A binder to this site on the bacterial antibiotic biosynthesis monooxygenase faced a mixed chemical problem. Helices, strands and loops presented hydrophobic side chains among charged groups, and covering the greasy parts risked stripping polar atoms of water without giving them partners.

The target sequence was: MYAMTGKLYAKPGKRDQFIQVLLQAAEMVSELPECHMYLVTKDISNEDTISVIEIWDTKEAHDASLKIDEIREIIRGAMPLMGDPPKSVEMEVIGGYGLNL

The starting nanobody was: EVQLVESGGGLVQPGGSLRLSCAASGRIDGGYLLGWFRQAPGQEREFVALIETETDITDYSDSAKGRFTISRDNAKNTVYLQMNSLKPEDTGVYFCAAFPIFFFSKTYWGQGTQVTVSS

The two are predicted to dock like this:
């Protein structure tokens, strides 16, 4: 399975609005059978930072979700809320606890 | 896969103009943001301008508004930053970045081009 984490940076005062957009995208992504986890989190120490944690069957499944027009349109609403470009780390799932597979 | 190469930096007097170019090698599909960021010595990298590749909608930092214009040429796979009315505080290394609107994909950075504004 494919895993990634992303740090997203909001403009000052815009983090809560940015999170709402991400939760709409997460709701749509939850309908995709190849997505196993999509968590939106607030950074406790930095009021402008959001972290997203994702687990997918494959990288190809993740990349294909980015081509879905409705998901793209929802997330495009985040453009005016963004500060710095996001940072991401791609990972392979080796094992652990909490997966429903 | 995207590789970005900036050019057009240099030394200019206050009030002058420069046009920065960022040539992309590789495919930039719709749904990417292309942008310019800058870093002065001892400072954090800061946002300057963004353009969305499907809609050409732009966003600017407060310091860039009214002075800088981001644009692109699809045929040349190139994004530009026209910088007018340059001030000493605009001095820094200017980086081009390409990243998807969706934050769970890779961000690409150029190596940067130096802009120096001094009399």
């Amino acid at each position: 399975m494919y895993a990634m984490t992303g740090k997203l940076y909001a403009k000052p005062g815009k983090r809560d609005q940015f999170i709402q957009v991400l939760l709409q995208a997460a709701e749509m992504v939850s309908e995709l059978p190849e997505c196993h986890m999509y968590l939106v989190t607030k950074d406790i120490s930095n009021e402008d930072t959001i972290s997203v944690i994702e687990i997918w069957d494959t990288k190809e499944a993740h990349d294909a979700s980015l081509k879905i027009d409705e998901i793209r349109e929802i997330i495009r609403g985040a453009m005016p809320l963004m500060g710095d470009p996001p940072k991401s780390v791609e990972m392979e799932v080796i094992g652990g606890y909490g997966l429903n597979l | 896969e995207v590789q970005l190469v900036e050019s057009g930096g240099g030394l200019v007097q206050p009030g002058g103009s420069l046009r920065l170019s960022c040539a992309a090698s590789g495919r930039i599909d719709g749904g990417y943001l292309l942008g310019w960021f800058r870093q002065a010595p001892g400072q954090e990298r800061e946002f300057v301008a963004l353009i969305e590749t499907e809609t050409d909608i732009t966003d600017y930092s407060d310091s860039a508004k009214g002075r800088f214009t981001i644009s692109r040429d699809n045929a040349k796979n190139t994004v530009y930053l026209q910088m007018n009315s340059l001030k000493p505080e605009d001095t820094g290394v200017y980086f081009c970045a390409a990243f998807p609107i969706f934050f769970f994909s890779k961000t690409y950075w150029g190596q940067g081009t130096q802009v120096t504004v001094s009399s």

Every structure here was predicted, and every verdict on binding was calculated from those models rather than measured. Mutated residues always belong to the binder, and the residues they contact belong to the target.

At the start, the binder's CDR3 laid hydrophobic side chains against target I75, M82 and P85, while CDR2 carboxylates paired with target K11, R72 and R76. This design was the first baseline, the running best on which each trial was built.

Trial 1, D59P+F104Y, changed an aspartate paired with target K11 and a phenylalanine resting on M4 and H62. The calculation disfavored it, and no reliable pose emerged. Losing the charge, constraining the backbone or adding a hydroxyl could each have been responsible.

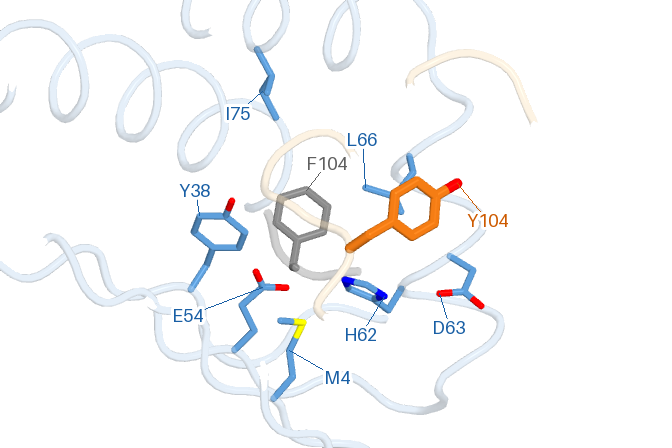
F104Y is laid onto the earlier pose near target M4, E54 and H62, with the old side chain gray, the new orange and target residues blue. The close-ups each come from a single predicted structure, whose polar contacts are dashed; a bond that most other predictions lack is treated as absent in the text.

Trial 2, F103R+F104L, replaced the rings lying against target I75 and against M4 and H62, respectively. The pair was favored and became the baseline. R103 formed a salt bridge with target E54 and a hydrogen bond to S65, amid V29, Y38, W56 and L66. L104 settled onto the strands around M4, G6 and V52. Arginine probably suited an acid in hydrophobic surroundings, though neither mutation was tested alone.

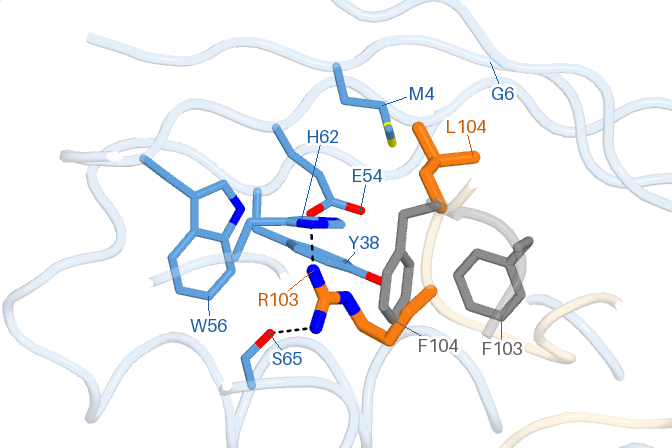
F103R+F104L is shown with target M4, Y38, E54 and S65.

In trial 3, I101M+S105G, the old isoleucine touched target I75, A78, M79 and M82, and the serine backbone bonded to S88. Strongly favored by the calculation, both were carried forward. M101 exchanged A78 for R76, G105 kept the backbone bond, and binder F102 reached target F18 and M82. Added flexibility may have let the loop seat better.

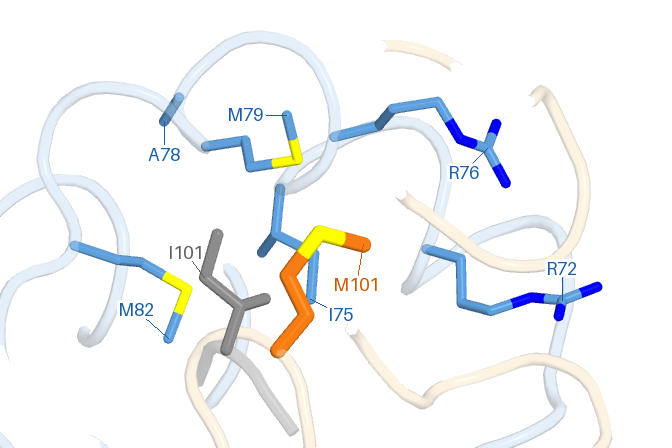
I101M is shown against target I75, R76, M79 and M82.

Trial 4, F102Y+L104T+G105Y, altered the ring among target F18, L22 and I75, the leucine on the strands, and the glycine bonded to S88. It was strongly disfavored. Y102 retained only I75, T104 lost M4 and V52, and Y105 lay against M4 and H62. Hydroxyls were plausibly unwelcome on these hydrophobic surfaces.

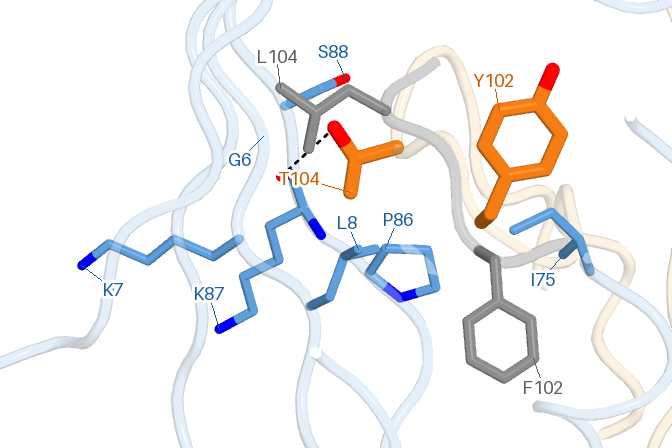
F102Y+L104T appears with target G6, K7, L8 and I75.

Trial 5, R103W+G105Y, replaced the arginine bonded to target Y38, E54 and S65, along with the glycine at S88. The calculation came down heavily against it. Y105 kept the backbone bond, but W103 only grazed L66, suggesting that aromatic bulk could not replace the polar network.

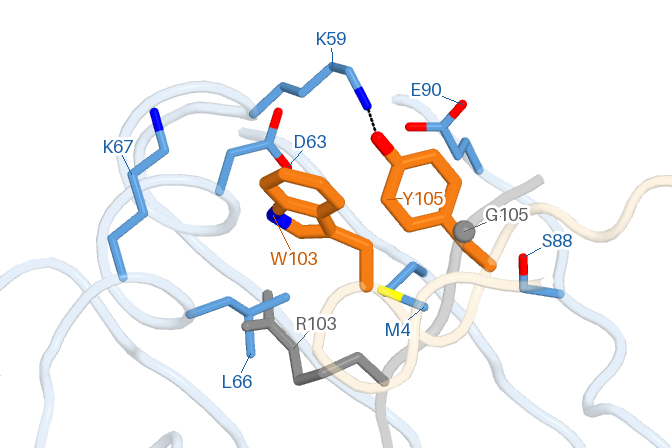
R103W+G105Y is shown near target L66, S88 and E90, with the old binder laid onto the new pose.

Trial 6, T55W+T107W, enlarged threonines that sat on target R76 and on P85, the latter also hydrogen-bonding to the P86 backbone. This was strongly disfavored, and the binder could not be placed with confidence. The indoles may simply have lacked room.

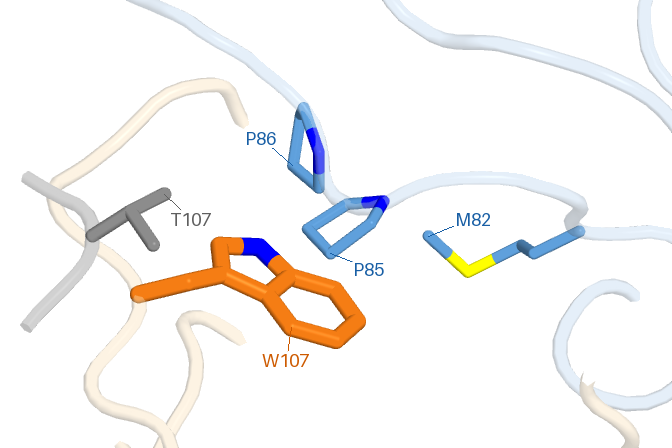
T107W is shown beside target M82, P85 and P86.

Trial 7, G105E+T107L, changed the residues bonded to target S88 and P86. The result was strongly disfavored, again without a dependable pose. Leucine, like tryptophan, lacked the threonine hydroxyl, a possible common cause, although the glutamate could also have hurt.

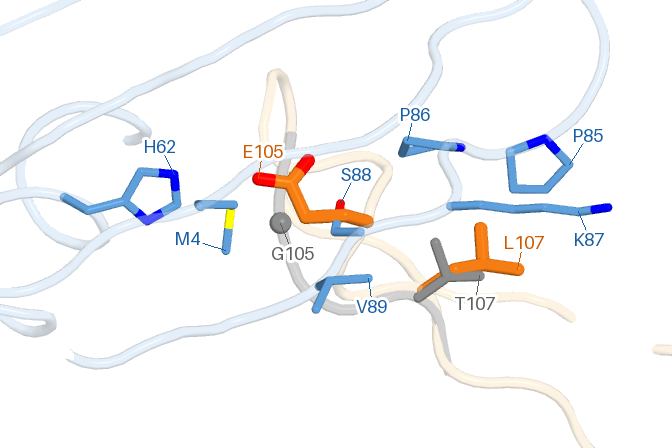
G105E+T107L is laid onto the earlier pose beside target P85, P86 and S88.

Trial 8, L33I+T55S, varied a leucine touching target M79 and M82 and the threonine on R76. The calculation was essentially indifferent, so the baseline stood. Both replacements kept those contacts, implying that exact shape mattered little there.

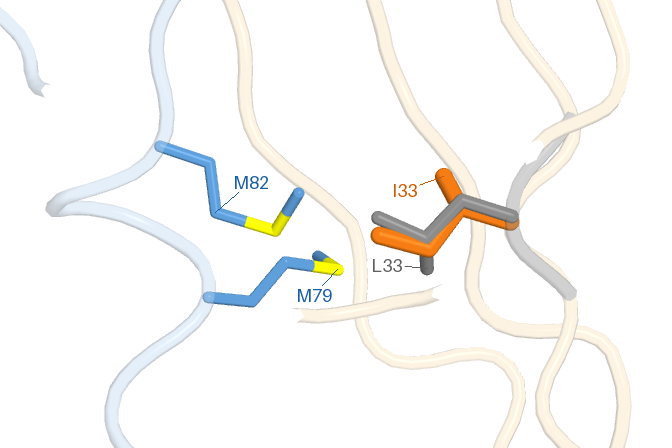
L33I appears with target M79 and M82.

Trial 9, L33A+T55P, revisited the same contacts with target M79, M82 and R76. It was neither favored nor disfavored, and was not kept. A33 lost steady contact and P55 only brushed the helix, but binder L50 picked up target M79 and binder E52 paired with R72, perhaps in compensation.

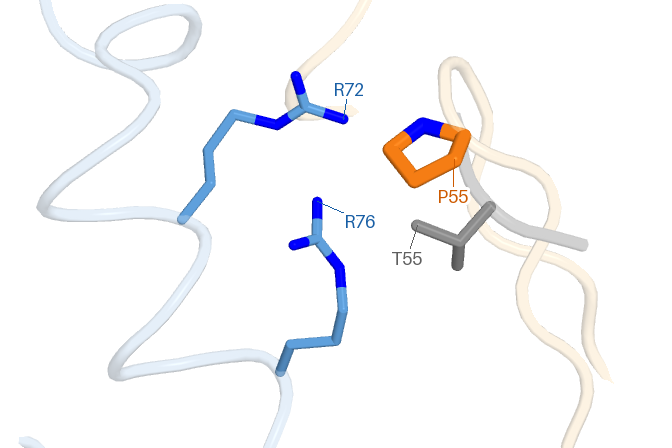
T55P is shown near target R72 and R76.

Trial 10, Y32N+L34M+E52D, changed a tyrosine skimming target L66, a leucine with no steady contact, and a glutamate paired with R76. The calculation favored the set, making it the baseline. N32 met R72, D52 preserved the salt bridge, and M34 stayed off the interface. In the binder's framework, F37 reached target M82 and R45 paired with D84, albeit near the like charge of K87. A small adjustment in seating may explain the gain, which could not be assigned to one mutation.

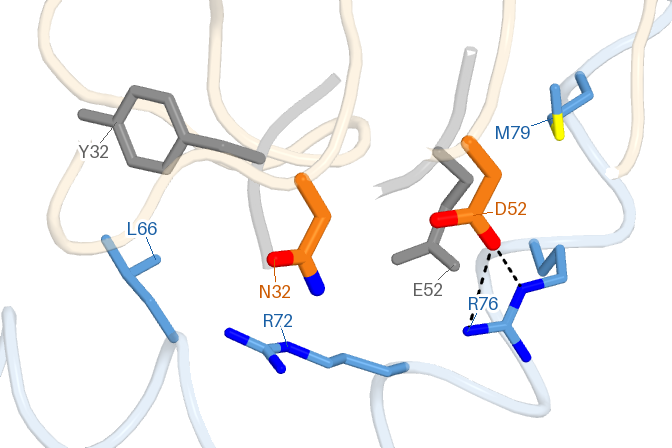
Y32N+E52D is shown with target L66, R72, R76 and M79.

Trial 11, D52I+L104I, replaced that partner of target R76 and the leucine on the strands. It proved strongly disfavored. I104 retained the leucine's contacts, whereas I52 touched M79 without the salt bridge, making the lost charge the likelier cause.

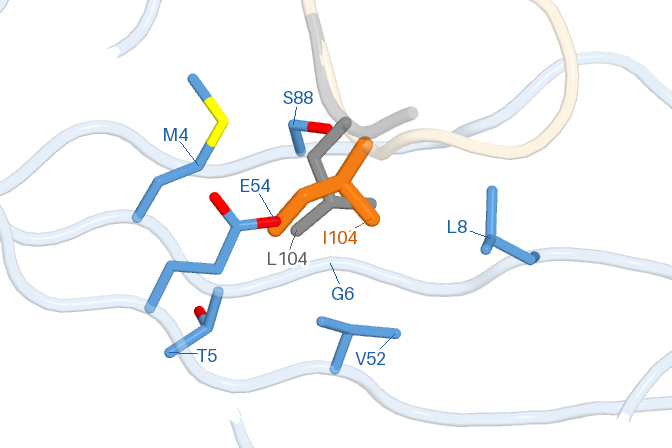
L104I is shown against target M4, G6, L8 and V52.

In trial 12, L33F+T55Y+R103L, the outgoing residues contacted target M79, R76 and the E54 pocket, respectively. The calculation strongly disfavored the combination. Both new rings found the helix, and L103 nestled among V29, Y38 and L66, but the salt bridge to target E54 was gone. Hydrophobic filling alone apparently did not satisfy this pocket.

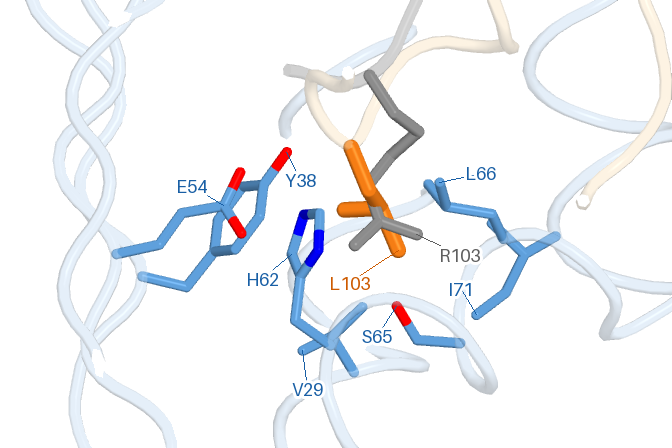
R103L appears among target V29, Y38, E54 and L66.

Trial 13, L33G+T58N, changed the leucine on target M79 and a threonine that scarcely reached it. It was disfavored. G33 made no steady contact, and N58 remained marginal. Since alanine had earlier lost the same contact without penalty, glycine's flexibility or the second mutation may have mattered more than the missing packing.

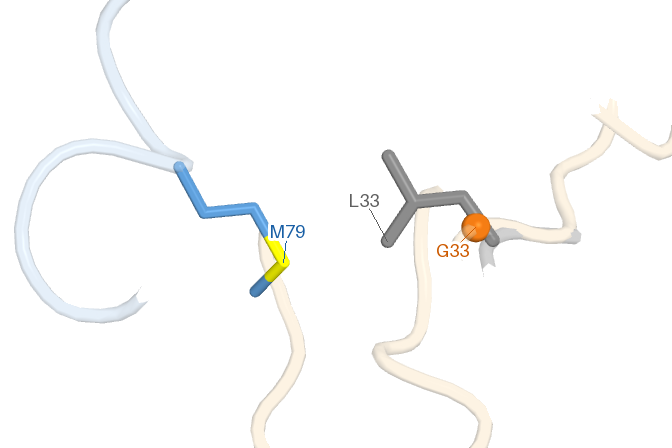
L33G is shown beside target M79.

Trial 14, N32L+L50F+G105Y, altered the asparagine on target R72, a leucine on M79 and M82, and the glycine at S88. It was disfavored by a wide margin. The pose shifted, L32 lost contact, F50 met R76 and M79, and Y105 occupied the strand surface used by binder L104 in the baseline. The added bulk probably forced the rearrangement.

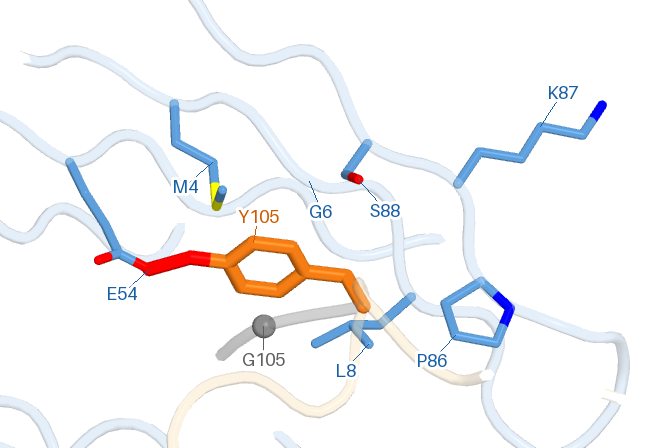
G105Y is shown near target M4, G6, L8 and E54, with the old binder laid onto the new pose.

Trial 15, N32G+I57D+R103N, replaced residues contacting target R72, M79 and the E54 pocket. The calculation strongly disfavored it. In a shifted pose, G32 lost contact, D57 only grazed R76, and N103 kept just L66. Asparagine, though polar, presumably lacked the necessary reach and charge.

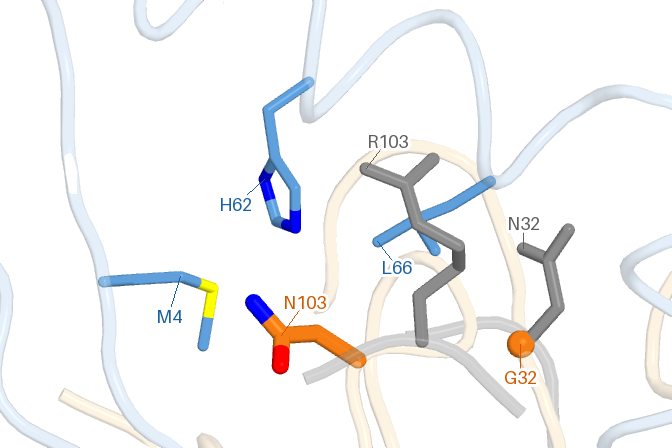
R103N+N32G is shown with target M4, H62 and L66, with the old binder laid onto the new pose.

Trial 16, G30S+I57L+L104P, changed a glycine skirting target L66 and K67, an isoleucine on M79, and the leucine on the strands. The set was disfavored. S30 had no steady partner and L57 added R76, while P104 kept its backbone bond to H62 but lost T5 and L8. Poorer coverage of the strands was a plausible cost.

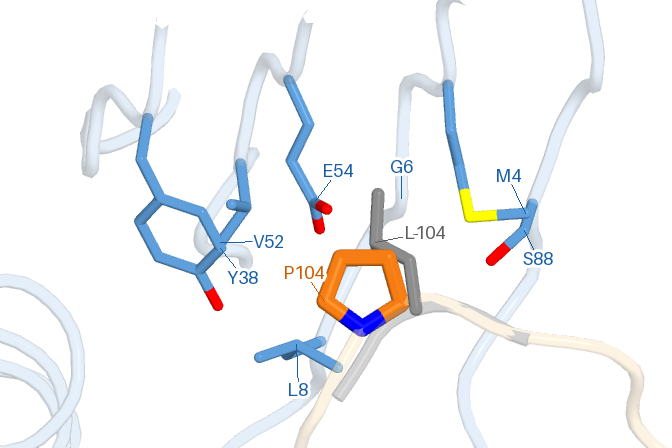
L104P appears with target M4, G6, L8 and V52.

Trial 17, N32Y+M101F+F102I, replaced the asparagine on target R72, the methionine on I75 and R76, and the ring between F18 and the helix. It was strongly disfavored. Y32 only brushed L66, and the framework lost its salt bridge to target D84, yet F101 and I102 both packed extensively. The contacts did not readily explain so large a penalty.

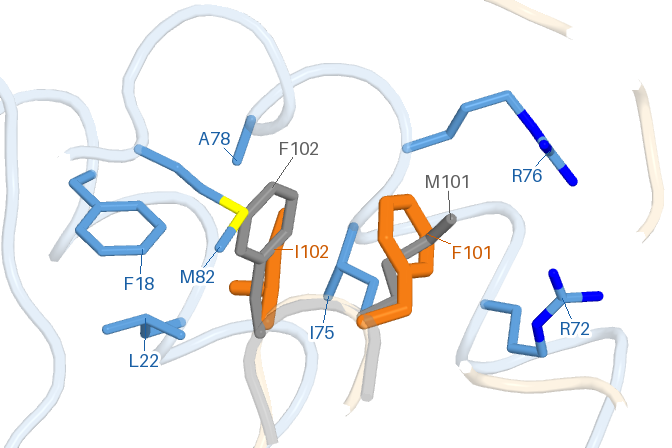
M101F+F102I is shown among target F18, L22, I75 and M82.

The best design was therefore that of trial 10, carrying Y32N+L34M+E52D+I101M+F103R+F104L+S105G. It was strongly favored over the start, with a confidently predicted interface.

Its sequence was: EVQLVESGGGLVQPGGSLRLSCAASGRIDGGNLMGWFRQAPGQEREFVALIDTETDITDYSDSAKGRFTISRDNAKNTVYLQMNSLKPEDTGVYFCAAFPMFRLGKTYWGQGTQVTVSS

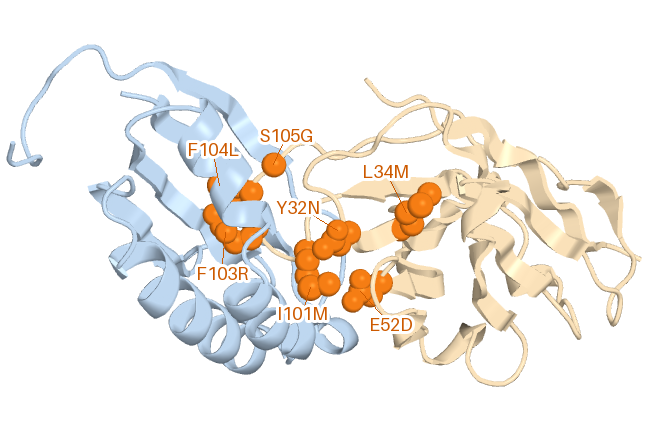
The final complex is shown with the target pale blue, the binder pale orange and side chains that differ from the start as orange spheres.

The predictions favored an interface carried by the binder's CDR3: a long cation at 103 for target E54, Y38 and S65, leucine at 104 against the strands, phenylalanine at 102 toward F18, and flexible methionine at 101 along the helix. Glycine at 105 and threonine at 107 supplied hydrogen bonds to target S88 and P86. Around that core, the preferred binder offered carboxylates at 52, 54 and 59 to target R76, R72 and K11, and framework aromatics to M82 and P85.

Binder positions 33 and 55 tolerated modest substitutions. The calculation disfavored designs with bulk at 105 or 107, hydroxyls at 102 or 104, or no charge at 52 or 103. Because every trial combined mutations, these preferences remained inferences about individual positions.